Interviewer: The target is the BolA protein from the Candida/Lodderomyces clade.

Target sequence: MFRRCIKSMSTSVSTKGPIETSIANKLTTNFKPTFLEVRNDSHKHAGHHGLRGATNTTESHFFVKMQSEAFNGLNLPSRHRLVYGALDDEFKNHGLHALQMKLKGTNETMN

Starting binder: QIYIDDEEGFLFLFSGDIFLFLEFDENGEIEPIFKSENVEVEVKDGILRILIKSENGNAVIIVIPYKKYSTQQVKDFIKEVFRDFFERQ

Predicted complex (target, then binder):
Amino acid sequence: MFRRCIKSMSTSVSTKGPIETSIANKLTTNFKPTFLEVRNDSHKHAGHHGLRGATNTTESHFFVKMQSEAFNGLNLPSRHRLVYGALDDEFKNHGLHALQMKLKGTNETMN
Amino acid sequence: QIYIDDEEGFLFLFSGDIFLFLEFDENGEIEPIFKSENVEVEVKDGILRILIKSENGNAVIIVIPYKKYSTQQVKDFIKEVFRDFFERQ
């Protein structure tokens, strides 16, 4: 029982799809965030998706909340461009179509 | 207070101080006609990119390879994301 609890806690990575994993890894590598939340919102849109012919309907919508020193001194357009650019492959080749973002520098409150 | 006008040849989106008017021609090509300053639109190489920024610091970016879809599919996706962004919470 105790070992089962430890294994559950040590596997902090839930059953994530490949696109969610790639987003989290790329954002971590590129921004070294002090806070990162990646949420797959695609299932909220399943069955009502305007792009029903798309090859990726289970990992097309994400929300990202991130705090990083990389954003210090940057205006919002610059921050959004950096994040969008880091995920260019996911947008172009893997069916990422919508990304909501909340991006803060370390000198800002994360709310 | 979301307003959407989806008619043949265009899509108009409006909420608060955010607005975007897109024109669609008979071949499905897309042109941004007018928009608020907190909206950025790029149409390049068959890809439509829309960035919407709210005053609370939240943003959403939409990226659609629009040539792979019908005009109505592209419109419906944009409307869905727009509604979700402003009706969230």

Designer: Every structure and every effect on binding described here is computed, not measured in an experiment.

Interviewer: The first step changes binder arginine 49 to glutamine. The arginine rests against the target's Tyr84. What happens?

Designer: Predicted binding is essentially unchanged, so the starting design remains the reference, the best so far on which each step builds. Glutamine only grazes Tyr84, suggesting that the arginine's packing contributes little.

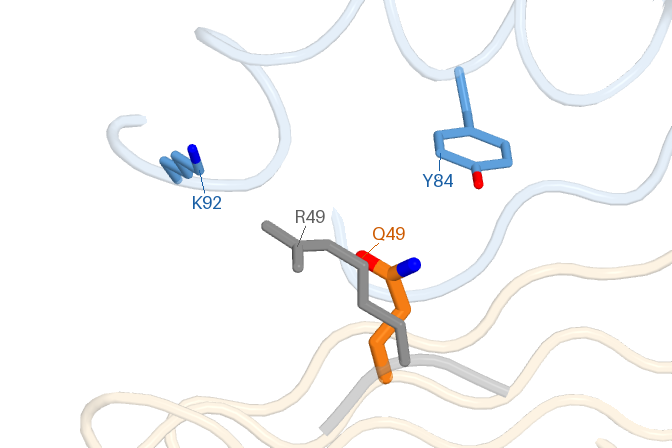
Arginine 49 to glutamine, with the old side chain gray, the new one orange, and target Tyr84 and Lys92 blue. The close-ups each come from a single predicted structure, whose polar contacts are dashed; only those that persist from model to model count as bonds in the text.

Interviewer: Binder Leu51, on the same strand, lies against target His80. What about leucine 51 to arginine?

Designer: Computed binding goes down, and the variant has no reliable placement. A long, positive side chain may be unwelcome beside this target helix, which carries arginines of its own.

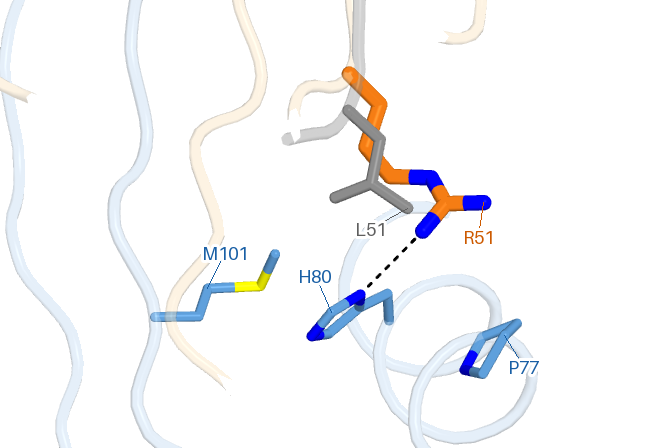
Leucine 51 to arginine, beside target Pro77, His80 and Met101.

Interviewer: Next come isoleucine 47 to proline and glutamate 80 to leucine. The isoleucine touches target Lys92, and the glutamate hydrogen-bonds to target His45.

Designer: Together they reduce predicted binding, and the new contacts are uncertain. Proline could disrupt the binder's strand, while leucine cannot make glutamate's hydrogen bond. Either or both could be responsible.

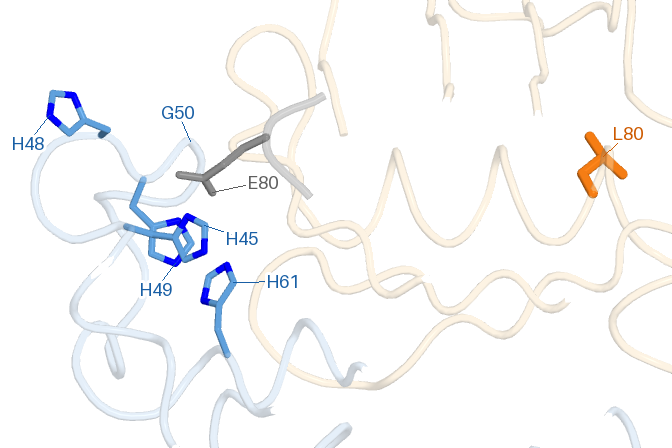
Glutamate 80 to leucine, laid onto the reference pose near target His45, His48 and His61.

Interviewer: And valine 60 to threonine, where the valine meets target Gln100?

Designer: Predicted binding is reduced, with no dependable structure to show why. The two side chains have similar shapes, so the added polarity may be the cost.

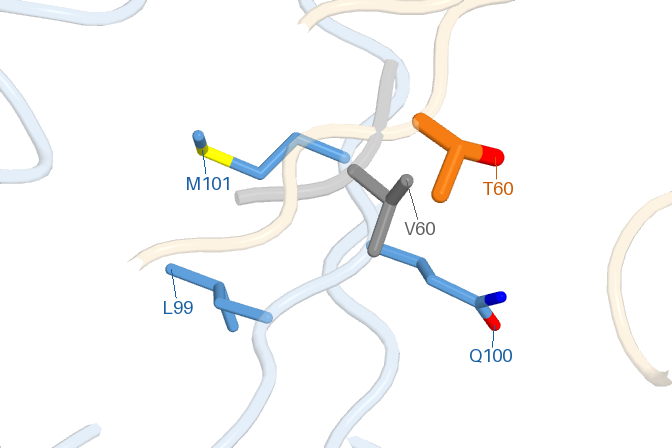
Valine 60 to threonine, with target Leu99, Gln100 and Met101.

Interviewer: Binder Gly57 sits in a loop, just brushing target Leu76 and Met101. How does glycine 57 to isoleucine fare?

Designer: Computed binding goes down. The pose is uncertain, but a branched side chain could crowd the loop or resist a backbone shape that glycine adopts easily.

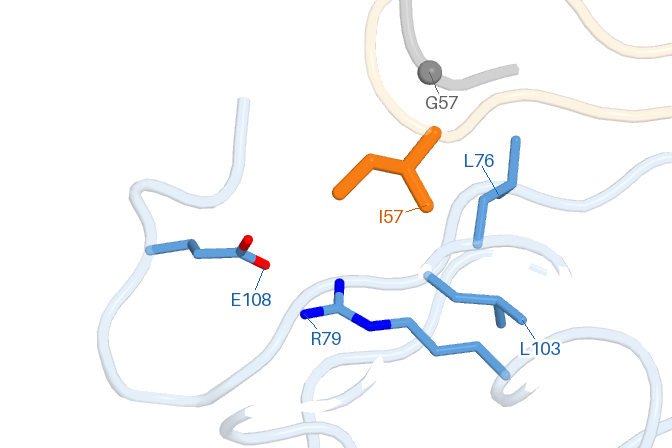
Glycine 57 to isoleucine, near target Leu76, Arg79 and Leu103.

Interviewer: In another loop, binder Tyr69 leans on the target's Leu51 and Ala54. What does tyrosine 69 to aspartate do?

Designer: It reduces predicted binding, so the starting design is still the reference. No clear pose emerges, though a small, charged group is probably a poor replacement for a ring against these nonpolar residues.

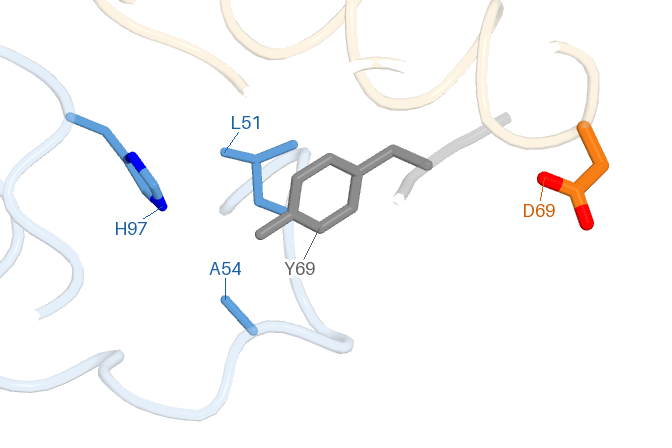
Tyrosine 69 to aspartate, laid onto the reference pose by target Leu51, Ala54 and His97.

Interviewer: Now isoleucine 61 to methionine. The isoleucine contacts target Tyr84, Phe91, Leu99 and Met101, and its backbone pairs with that of Leu99.

Designer: Computed binding goes up, and this becomes the reference. Methionine keeps the backbone hydrogen bond and the contacts with Tyr84, Phe91 and Met101, but no longer packs against Leu99. The contacts alone don't explain the gain; perhaps a flexible, unbranched chain fits this hydrophobic patch more comfortably.

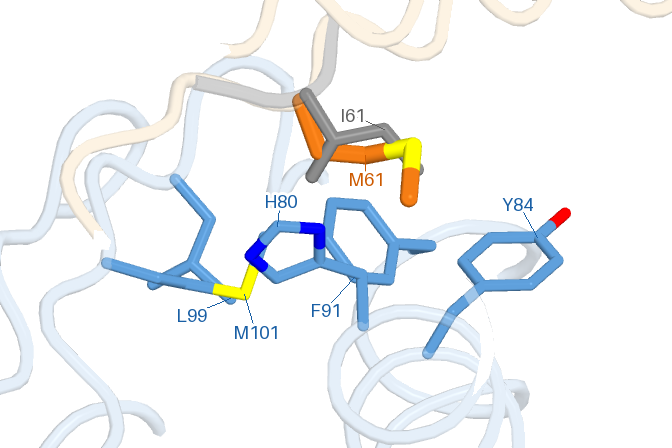
Isoleucine 61 to methionine, among target His80, Tyr84, Phe91, Leu99 and Met101.

Interviewer: Back at the binder leucine touching target His80, what about leucine 51 to aspartate?

Designer: Predicted binding is greatly improved, and Asp51 joins Met61 in the reference. Aspartate still lies against His80 and adds a hydrogen bond to it. Binder Lys53 gains contact with target Leu76 and Pro77, while binder Ala59 loses contact with His80. Given the arginine result, this site seems to prefer a short, negative hydrogen-bond acceptor.

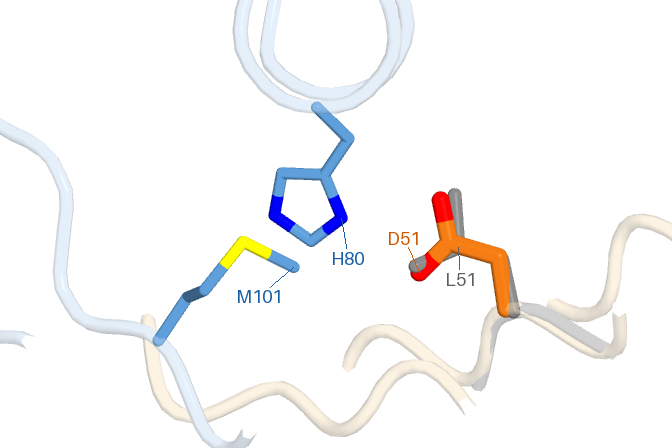
Leucine 51 to aspartate, with target His80 and Met101.

Interviewer: Binder Met61 now touches target His80 as well as Tyr84, Phe91 and Met101. What follows from methionine 61 to glutamate?

Designer: Computed binding goes down sharply, so methionine stays. The variant cannot be placed reliably, but burying a charge among mostly hydrophobic side chains is likely to be costly.

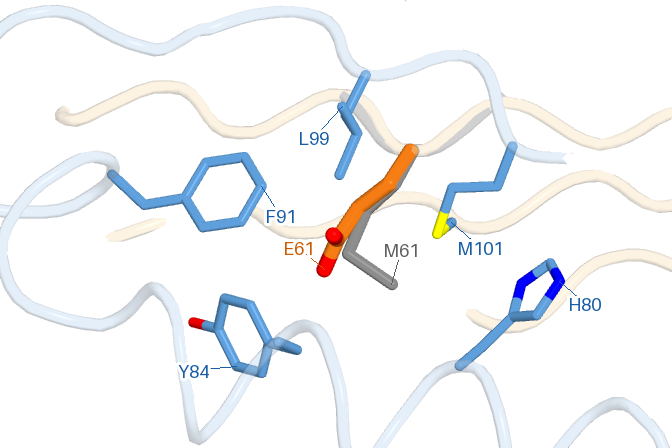
Methionine 61 to glutamate, laid onto the reference pose among target Tyr84, Phe91 and Met101.

Interviewer: Take lysine 53 to leucine with isoleucine 64 to valine. The lysine lies across target Leu76, Pro77 and His80; the isoleucine skims target Leu51 and His97.

Designer: Predicted binding is much reduced, and neither is kept. Without a trustworthy pose, the loss is unexplained and cannot be assigned to either substitution.

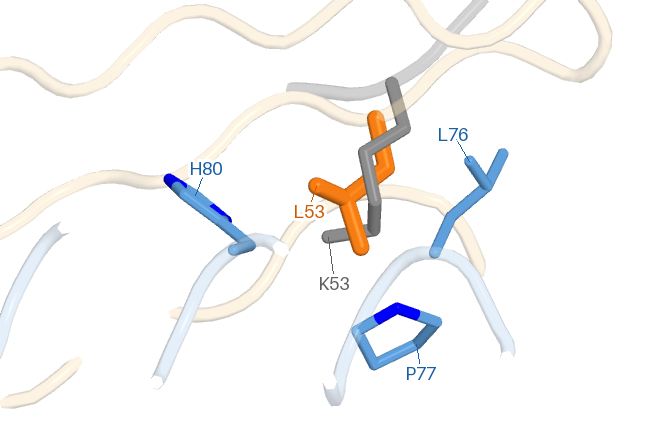
Lysine 53 to leucine, beside target Leu76, Pro77 and His80.

Interviewer: What about tyrosine 69 to leucine, replacing the ring against target Leu51 and Ala54?

Designer: Computed binding goes down a long way, leaving the new contacts unresolved. Since leucine and aspartate both lose ground, being nonpolar seems insufficient here. A broad, flat ring may be what matters.

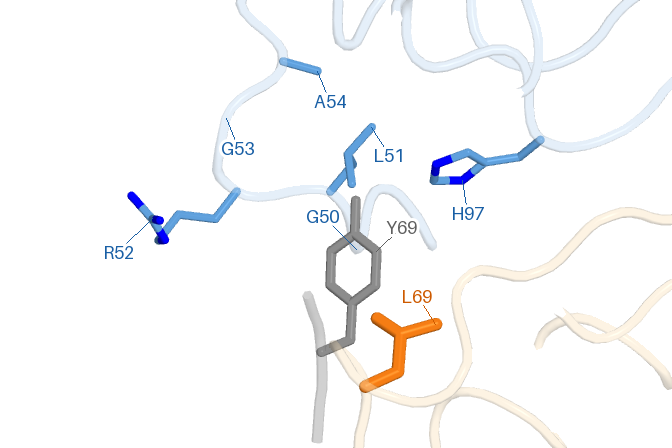
Tyrosine 69 to leucine, near target Leu51, Ala54 and His97.

Interviewer: This step pairs alanine 59 to glycine with tyrosine 69 to phenylalanine. The alanine's backbone bonds to that of target Met101, and the tyrosine covers target Leu51 and Ala54.

Designer: Predicted binding improves greatly, and both enter the reference. Both positions keep those contacts. Binder Gly57 gains a backbone hydrogen bond with target Leu103, and binder Asn56 bonds to target Lys104 and the backbone of Asn111, although binder Val63 loses target Tyr84. Glycine may let the neighboring loop settle closer while phenylalanine preserves the ring, but their contributions cannot be separated.

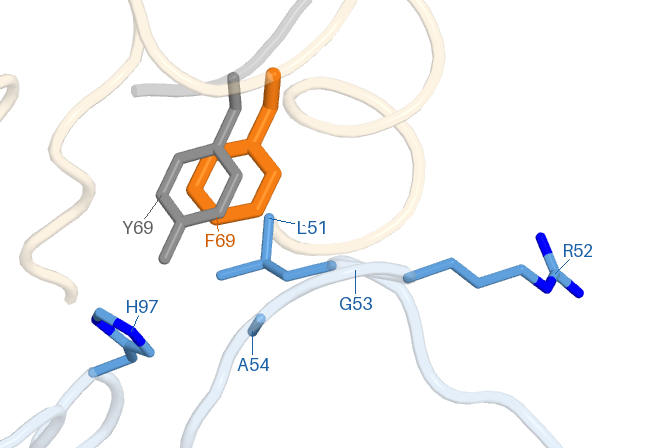
Tyrosine 69 to phenylalanine, near target Leu51, Ala54 and His97.

Interviewer: On the binder's helix, Glu80 now touches target His48, and Phe85 touches target Gln100. What of glutamate 80 to lysine with phenylalanine 85 to histidine?

Designer: Computed binding goes down steeply, and the reference stands. Lys80 meets target His45, and His85 hydrogen-bonds to Gln100. Binder Asp84 switches its hydrogen bond from Gln100 to His45, while binder Asn56 loses its bond to target Asn111 and gains one from its backbone to target Lys104. The charge reversal or the lost phenylalanine packing may outweigh the new bonds.

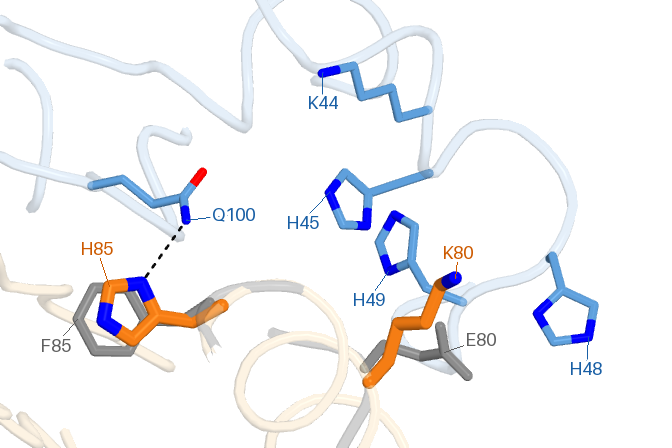
Glutamate 80 to lysine and phenylalanine 85 to histidine, with target His45, His48 and Gln100.

Interviewer: And lysine 53 to methionine, where the lysine spans target Leu76, Pro77 and His80?

Designer: Predicted binding holds about level, so lysine stays. Methionine touches the same residues, which suggests that the long chain matters more than its charge.

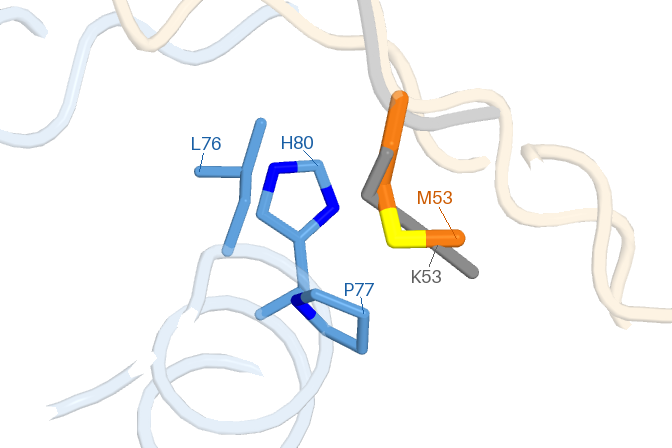
Lysine 53 to methionine, beside target Leu76, Pro77 and His80.

Interviewer: At that same site, consider lysine 53 to glutamate, together with isoleucine 62 to threonine. That isoleucine only just reaches target His97.

Designer: The pair reduces predicted binding and is dropped. Both positions keep their contacts, but binder Asn56 loses its bond to target Asn111. That loss, the reversed charge or the more polar strand could contribute; the contacts don't settle it.

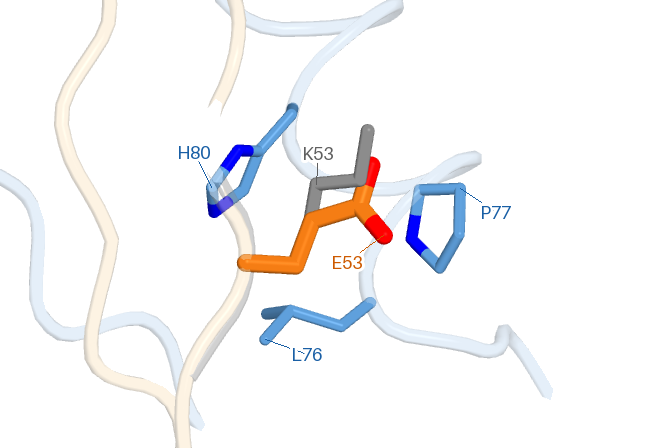
Lysine 53 to glutamate, with target Leu76, Pro77 and His80.

Interviewer: Binder Gln73 hydrogen-bonds to the backbone of target Arg52. How about glutamine 73 to glutamate?

Designer: Computed binding is about the same, and the reference keeps glutamine. Glutamate gives up the bond and rests against target Gly50, so that bond appears dispensable.

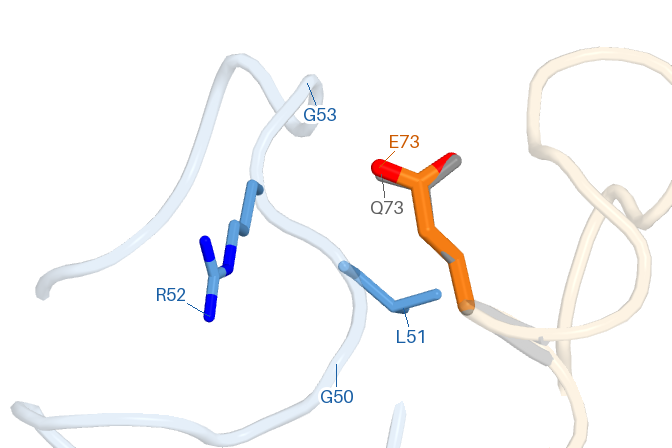
Glutamine 73 to glutamate, by target Gly50, Leu51, Arg52 and Gly53.

Interviewer: Which design comes out best overall?

Designer: The one carrying leucine 51 to aspartate, alanine 59 to glycine, isoleucine 61 to methionine and tyrosine 69 to phenylalanine. Its predicted binding is far better than the starting design's, and its interface is modelled with confidence.

Final binder: QIYIDDEEGFLFLFSGDIFLFLEFDENGEIEPIFKSENVEVEVKDGILRIDIKSENGNGVMIVIPYKKFSTQQVKDFIKEVFRDFFERQ

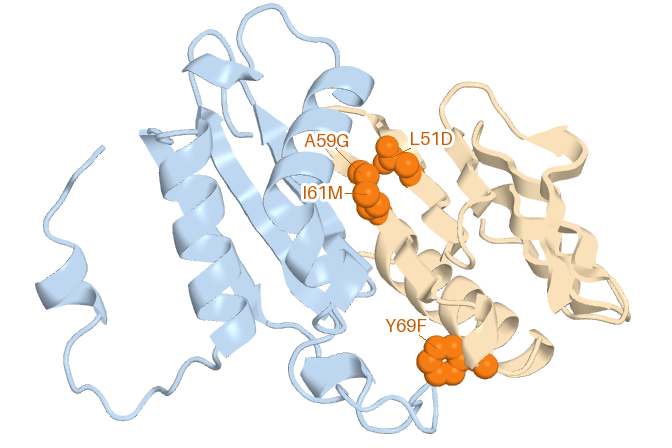
The final complex, with the target pale blue, the binder pale orange, and side chains that differ from the start as orange spheres.

Interviewer: So what does this target want from a binder?

Designer: The predictions favor backbone pairing, with binder positions 57, 59, 61 and 63 bonding to target Leu103, Met101, Leu99 and His97. They favor a flexible hydrophobic side chain at binder position 61, against target Tyr84, Phe91 and Met101, and a short acidic one at position 51, facing target His80. Binder position 69 does best with an aromatic ring over target Leu51 and Ala54, while position 53 accepts a long chain, charged or neutral. Glycine 59 and phenylalanine 69 are supported only as a pair.

On the binder, the predictions argue against arginine at 51, bulk at 57, threonine at 60, negative charge at 61 and losing the ring at 69. The paired substitutions involving Glu80 also fare poorly, though that position's own share is unknown.